Nanobody swaps against an SH3b domain-containing protein

A glutamate sits in a loop of the target, an SH3b domain-containing protein from Aureibaculum, and the starting nanobody's CDR2 hydrogen-bonds to both its side chain and its backbone. Every structure and binding effect described here is computed, not measured.

Target sequence: MKKQIIVLIAVLFSATCSYSQSCPFTSLKVYLIDDGTETNIRATPNGKIVLKLNHEQDYYTVELLALKKEWFKIKTIISIEANDINIPGDIGWIHRSVIGASTRKDVKLLDAPINGTFVGTIEQETGVSVLDVCSDWVKVEFNGSIGWIASEWLCGNPVTTCP

Starting nanobody: QVQLVESGGGLVQAGGSLRLSCAASGFTFGKFISYWYRQAPGKEREWVAAISARGSYTRYADSVKGRFTISRDNAKNTVYLQMNSLKPEDTAVYYCNVRRFSRSDLFLFYWGQGTQVTVSA

Residues are numbered sequentially along each chain, not by an antibody scheme. The glutamate is the target's Glu81. Nearby lie the target's Tyr59, Pro158 and Val159, which offer a packing surface, and its acidic Asp34, Asp35 and Glu125, which face CDR3. Every swap is in the binder, and each trial is compared with the parent, the best design up to that point.

1. What happens when R54N, S56T and R100M are made together? The binder's Arg54 forms a salt bridge with target Asp58 and touches Gln57 and Glu81, its Ser56 hydrogen-bonds to Glu81, and its Arg100 pairs with target Asp34. The variant is a far poorer predicted binder, and the parent stays. No reliable pose emerges, so new contacts cannot be read. Losing positive charge against an acidic surface may matter, as may branching beside Glu81, but the swaps cannot be separated.

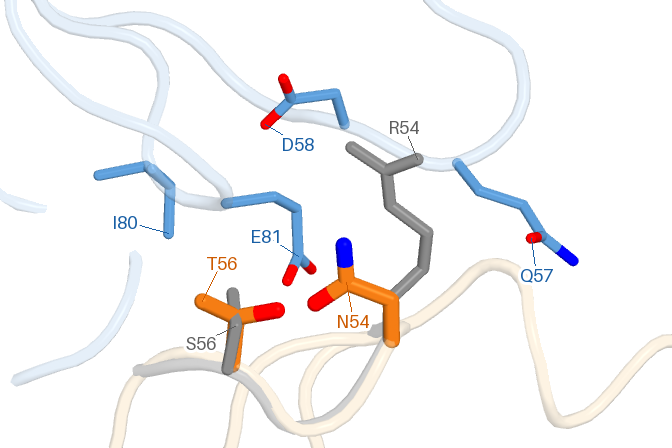
R54N and S56T, laid onto the parent's pose near target Gln57, Asp58 and Glu81, with old side chains gray, new ones orange and target residues blue. Here and below, any dashes link polar atoms that lie close in one sampled model; some don't hold up in repeat predictions, and the text doesn't count them.

2. How does CDR2 respond to A50I with Y57H? The binder's Ala50 only grazes target Val159, while its Tyr57 rests on target Ile80 and Val159. The calculation strongly disfavors the pair, and neither is kept. The nanobody cannot be placed with confidence. Isoleucine may crowd a tight spot, or the smaller, more polar histidine may cover these nonpolar residues less well.

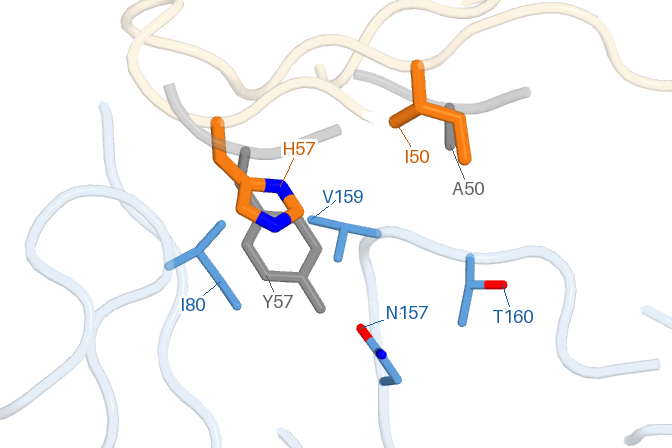
Y57H and A50I with target Ile80, Asn157, Val159 and Thr160.

3. What comes of combining S56R and R99V? The binder's Ser56 hydrogen-bonds to target Glu81, and its Arg99 makes a salt bridge with target Glu125. This variant is predicted to bind much more weakly and is dropped. Its position on the target is uncertain. Arginine complements glutamate in charge but may not fit where serine does, and valine cannot form a salt bridge; either could be responsible.

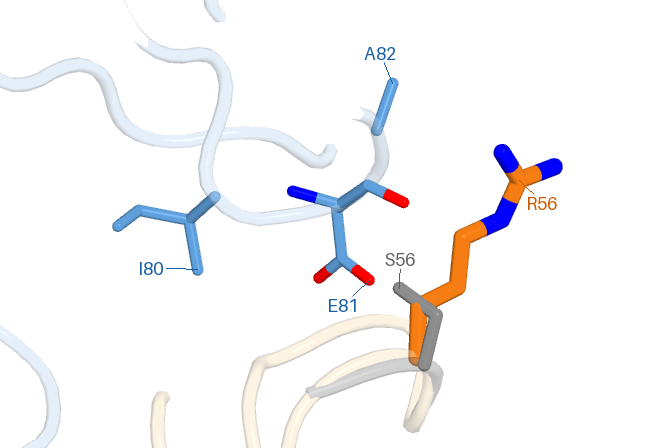
S56R, laid onto the parent's pose, beside target Ile80, Glu81 and Ala82.

4. What does R99M do by itself, at the binder arginine that pairs with target Glu125? It is computed to be unfavorable, so the parent stands. Met99 merely brushes target Tyr59. The neighboring CDR3 residues also shift, losing bonds to target Asp34 and gaining others to Asp35. Methionine is long but uncharged, which suggests that length alone is not enough here.

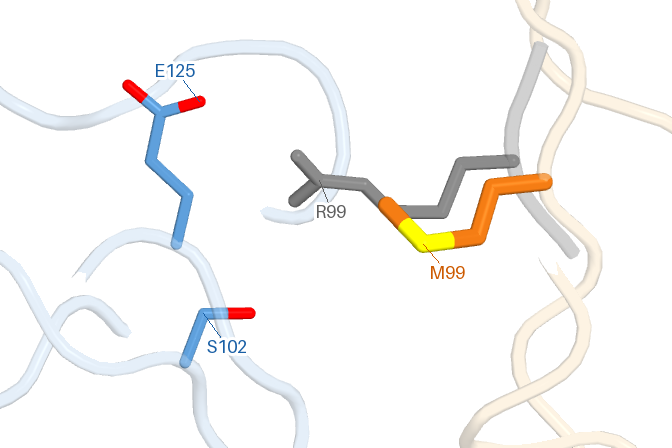
R99M with target Ser102 and Glu125.

5. How does F107L fare, given that the binder's Phe107 lies against target Ile33, Gly127 and Val128? The variant is predicted to bind worse and is set aside. Leu107 keeps no lasting contact with the target. Leucine is still hydrophobic, but its shorter, branched side chain probably fails to reach the surface that the ring covers.

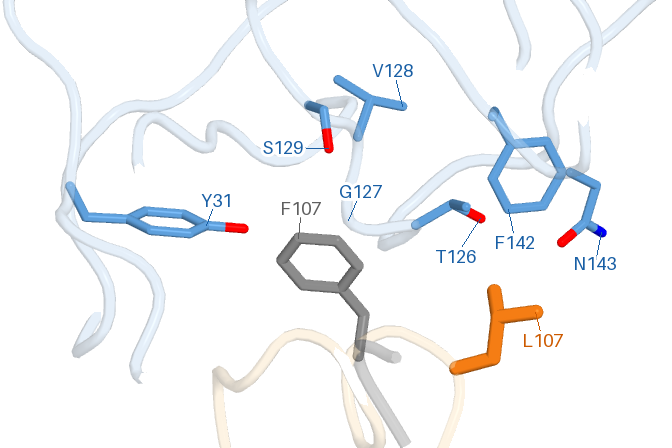
F107L with target Tyr31, Thr126, Gly127, Val128 and Phe142.

6. What follows from R99K, another swap of the binder's partner for target Glu125? Predicted binding is about the same, and the parent keeps its arginine. Lys99 preserves the salt bridge. Taken with the methionine result, this points to a positive charge on a long side chain as the useful feature.

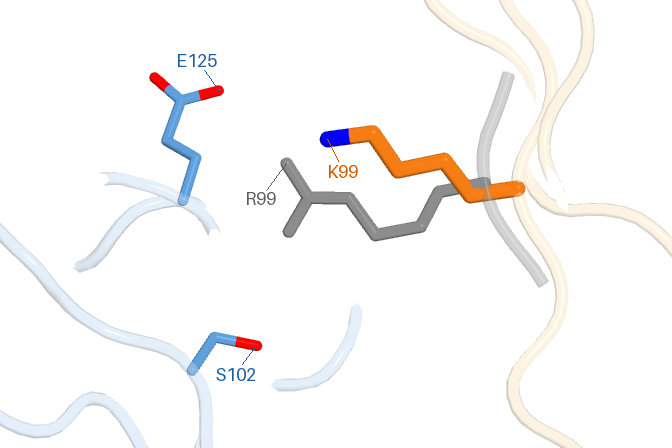
R99K with target Ser102 and Glu125.

7. What is the joint effect of S52P, R99G and R100F? In the parent, these binder positions hydrogen-bond to target Glu81, pair with Glu125 and pair with Asp34, respectively. The combination is computed to be very unfavorable and goes no further. It yields no dependable pose. All of those side-chain interactions become impossible, and proline and glycine may also reshape the loops, so no single cause can be named.

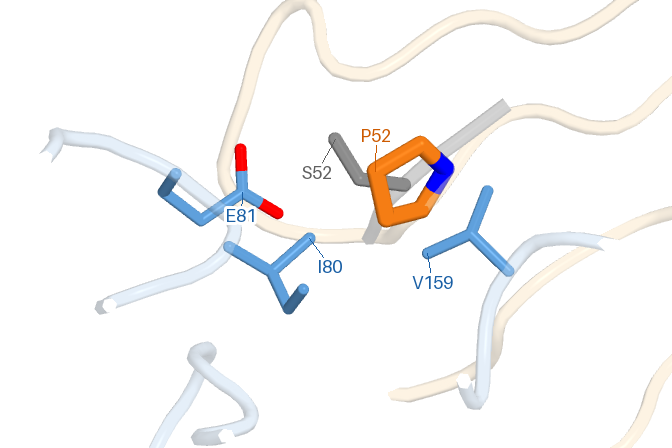
S52P, laid onto the parent's pose, near target Ile80, Glu81 and Val159.

8. What does R54K change? The binder's Arg54 bridges to target Asp58, hydrogen-bonds to the backbone of Gln57, and leans on Gln57 and Glu81. The calculation finds little difference, and the parent is retained. Lys54 loses the salt bridge and the bond to Gln57, yet keeps the packing and a backbone hydrogen bond to Glu81. The lost polar contacts therefore seem to contribute little.

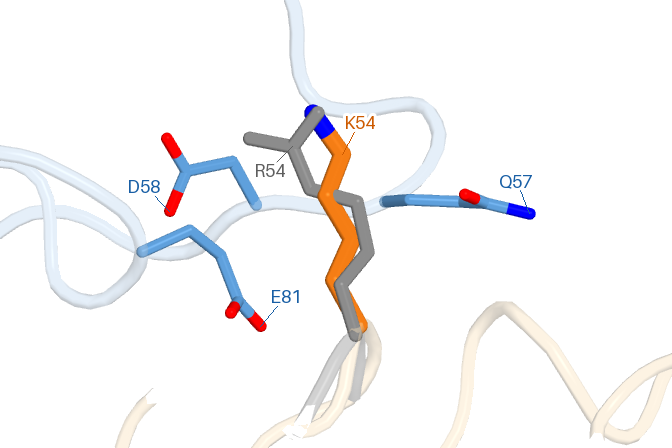
R54K with target Gln57, Asp58 and Glu81.

9. How does R99H compare with the binder arginine and its salt bridge to target Glu125? The histidine variant is a poorer predicted binder and is not kept. His99 makes only glancing contact with target Tyr59, and extra packing elsewhere in CDR3 does not compensate. Histidine is shorter and mostly neutral at physiological pH, which fits the inference that this position needs a charge that reaches Glu125.

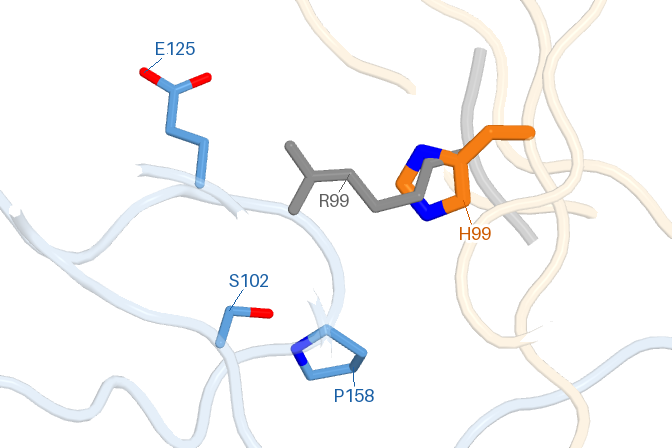
R99H with target Ser102, Glu125 and Pro158.

10. What happens with R100L, where the binder's Arg100 forms a salt bridge with target Asp34? The swap is favored by the calculation, and the variant becomes the parent. Leu100 itself hardly meets the target, just skimming Tyr59. Its neighbors, however, trade their hydrogen bonds to Asp34 for new ones: binder Phe101 to target Tyr59, Ser102 to Asp35, and Arg103 to the backbone of Ile33. The gain may come from this resettling of the loop.

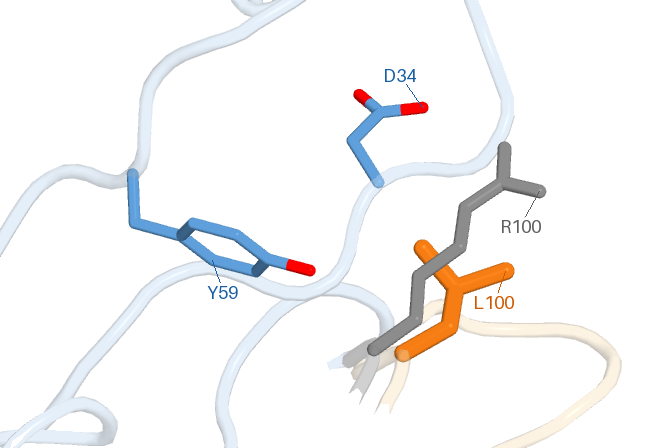
R100L with target Asp34 and Tyr59.

11. What do Y57L and S102V do together? The binder's Tyr57 covers target Ile80 and Val159 and now hydrogen-bonds to Asn157, while its Ser102 bonds to target Asp35. Predicted binding is far weaker, so the parent is unchanged. No trustworthy complex is obtained. Both swaps remove a hydroxyl and one removes an aromatic ring, but their shares of the loss are unknown.

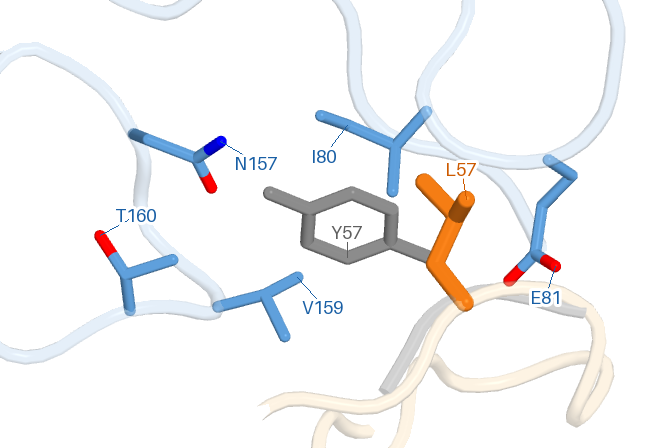
Y57L, laid onto the parent's pose, with target Ile80, Asn157 and Val159.

12. How does the set S56F, Y57L and F107P perform? The binder's Ser56 bonds to target Glu81, its Tyr57 contacts Ile80, Asn157 and Val159, and its Phe107 now sits on Thr126 and Gly127. The set is heavily disfavored by the calculation and is discarded. The binding geometry is left unresolved. A bulky ring at 56, a lost ring at 57 and a proline in CDR3 are all plausible causes.

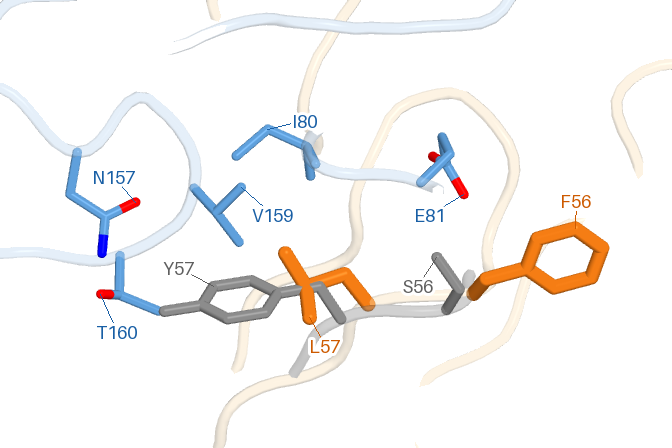
Y57L and S56F with target Ile80, Glu81, Asn157 and Val159.

13. What results from A53L with S102T? The binder's Ala53 holds target Glu81 only through its backbone, and its Ser102 hydrogen-bonds to target Asp35. The variant is predicted to bind more tightly, and both swaps carry forward. Leu53 keeps the backbone bond and adds packing against target Gln57, Asp58 and Tyr59, while Thr102 rests on Asp35 without the hydrogen bond. Filling space beside Tyr59 is an appealing explanation, though neither swap is tested alone.

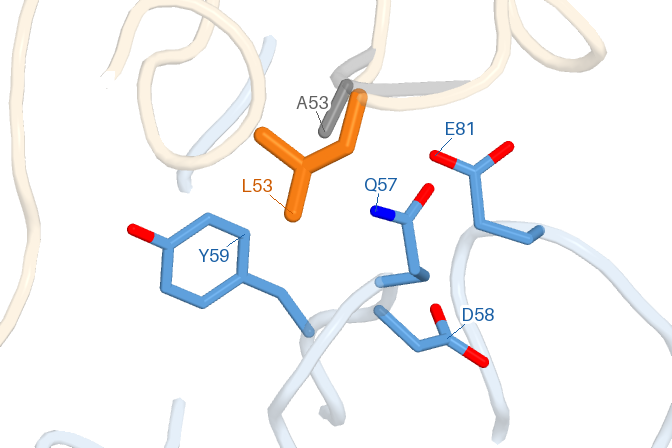
A53L with target Gln57, Asp58, Tyr59 and Glu81.

14. What is the effect of F107M, now that the binder's Phe107 touches target Thr126 and Phe142? This variant is a better predicted binder and takes over as parent. Met107 stays on Thr126, and binder Leu106 moves from target Ile33 to Ser129. The contacts alone do not explain the gain. Unbranched, flexible methionine may follow this strand in a way leucine could not, although leucine was tried in an earlier parent.

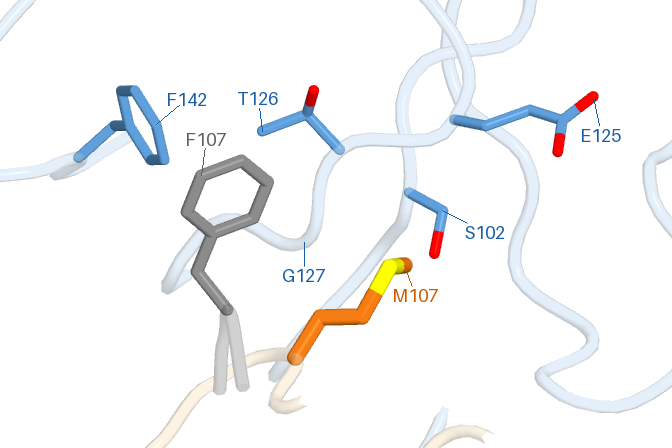
F107M with target Glu125, Thr126, Gly127 and Phe142.

15. What does K31R do in CDR1, where the binder's Lys31 now only brushes target Glu56 and Tyr59? Predicted binding is essentially unchanged, and the swap is not adopted. Arg31 forms a salt bridge with target Asp34, and the CDR3 backbone bonds to Asp34 again, but binder Arg103 and Ser104 lose hydrogen bonds to target Asp35. The gains and losses appear to cancel.

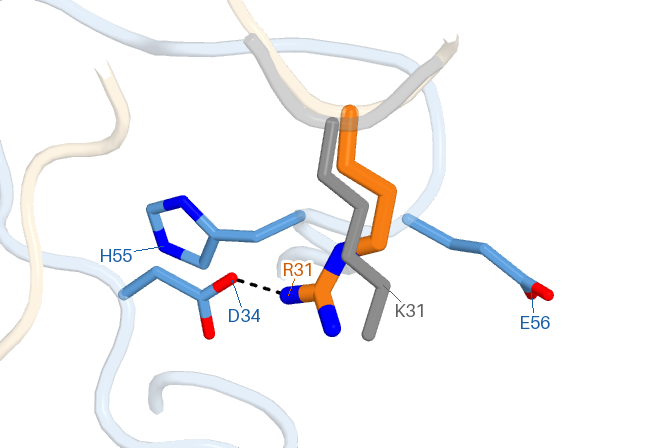
K31R with target Asp34, His55 and Glu56.

16. What happens on making S52R, F101V and R103T at once? The binder's Ser52 bonds to target Glu81, its Phe101 nestles against Tyr31, Tyr59 and Pro158, and its Arg103 contacts Asp35 and Ser97. The variant is predicted to bind far worse, leaving the parent in place. No convincing pose is found. Valine could leave the aromatic patch underfilled, but crowding at 52 or lost reach at 103 could matter as much.

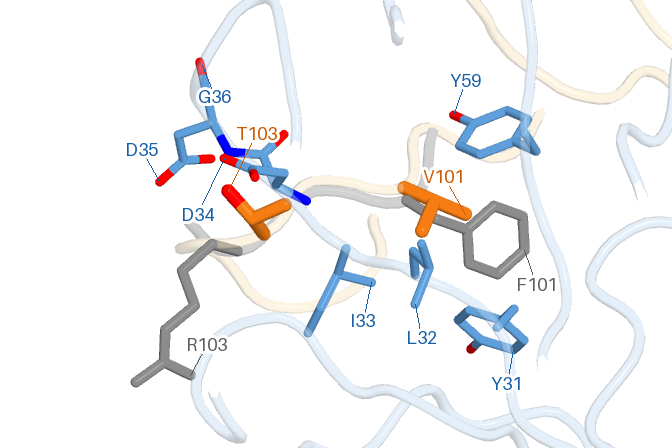
F101V and R103T, laid onto the parent's pose, with target Tyr31, Asp34, Asp35 and Tyr59.

17. How does S104Q fare, where the binder's Ser104 hydrogen-bonds to target Asp35 through both backbone and side chain? The calculation disfavors it, and serine stays. Gln104 has no persistent target contact, and binder Arg103 loses its backbone bond to Asp35 too. Glutamine can donate hydrogen bonds, but it is probably too long for this close approach.

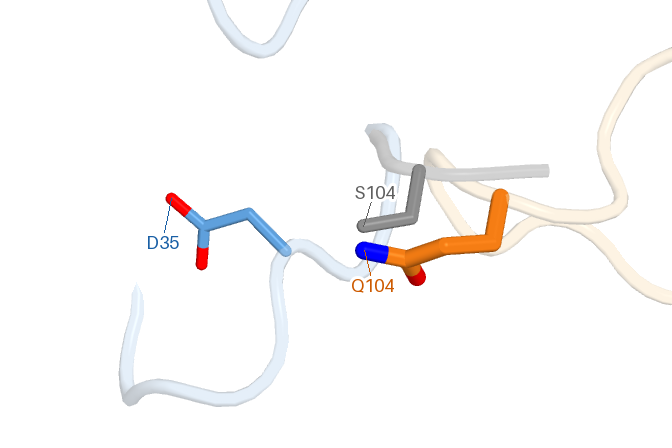
S104Q with target Asp35.

18. What comes of K31R, L100R and F109Q together? The binder's Lys31 lightly touches target Glu56 and Tyr59, its Leu100 skims Tyr59, and its Phe109 has no steady contact. The combination is computed to be favorable and becomes the parent. Arg31 and the restored Arg100 both form salt bridges with target Asp34, and binder Arg103 gains one with Asp35 as Ser104 lets go. Gln109 stays off the target. Better charge matching is a possible reason, but K31R alone was neutral and leucine earlier outdid arginine at 100, so no single swap earns the credit.

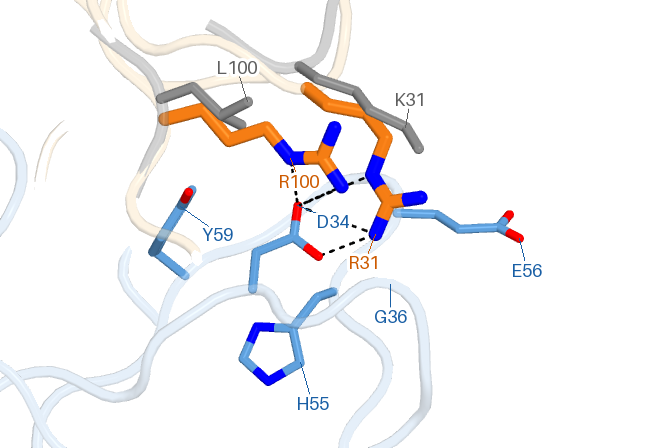
K31R and L100R with target Asp34, Glu56 and Tyr59.

This last parent is the best design overall. It carries K31R, A53L, S102T, F107M and F109Q, has a confidently modelled interface, and is predicted to bind far better than the starting nanobody.

Final nanobody: QVQLVESGGGLVQAGGSLRLSCAASGFTFGRFISYWYRQAPGKEREWVAAISLRGSYTRYADSVKGRFTISRDNAKNTVYLQMNSLKPEDTAVYYCNVRRFTRSDLMLQYWGQGTQVTVSA

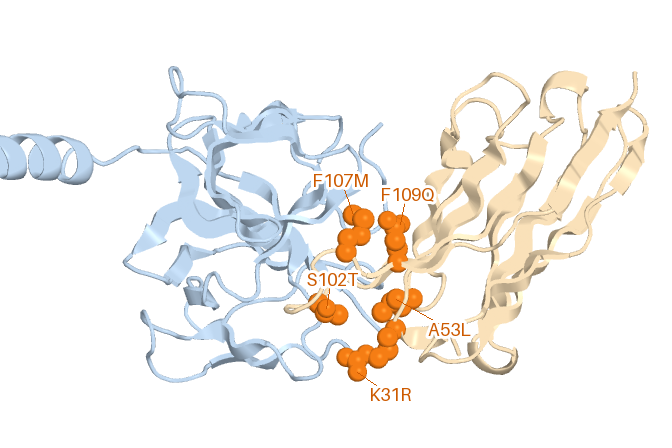
The whole final complex, with the target pale blue, the binder pale orange and side chains that differ from the start as orange spheres.

What does this target want from a binder? The predictions favor a long, positive side chain at binder position 99, arginine or lysine, to meet target Glu125. Around target Glu81 they favor keeping the small hydrogen-bonding Ser52 and Ser56, with arginine or lysine at 54. Binder Ile33, Leu53, Tyr57 and Phe101 supply hydrophobic and aromatic cover for the surface formed by target Tyr31, Tyr59, Ile80, Pro158 and Val159, and methionine suits position 107 beside target Thr126.

The target's Asp34 and Asp35 accept more than one arrangement. The best model meets them with binder arginines at 31, 100 and 103, but a salt bridge there is no guarantee of a predicted gain.

The predictions advise against methionine or histidine at 99, leucine at 107 and glutamine at 104. Replacing Ser52, Ser56, Tyr57 or Phe101 also looks risky, though that evidence comes only from combined swaps.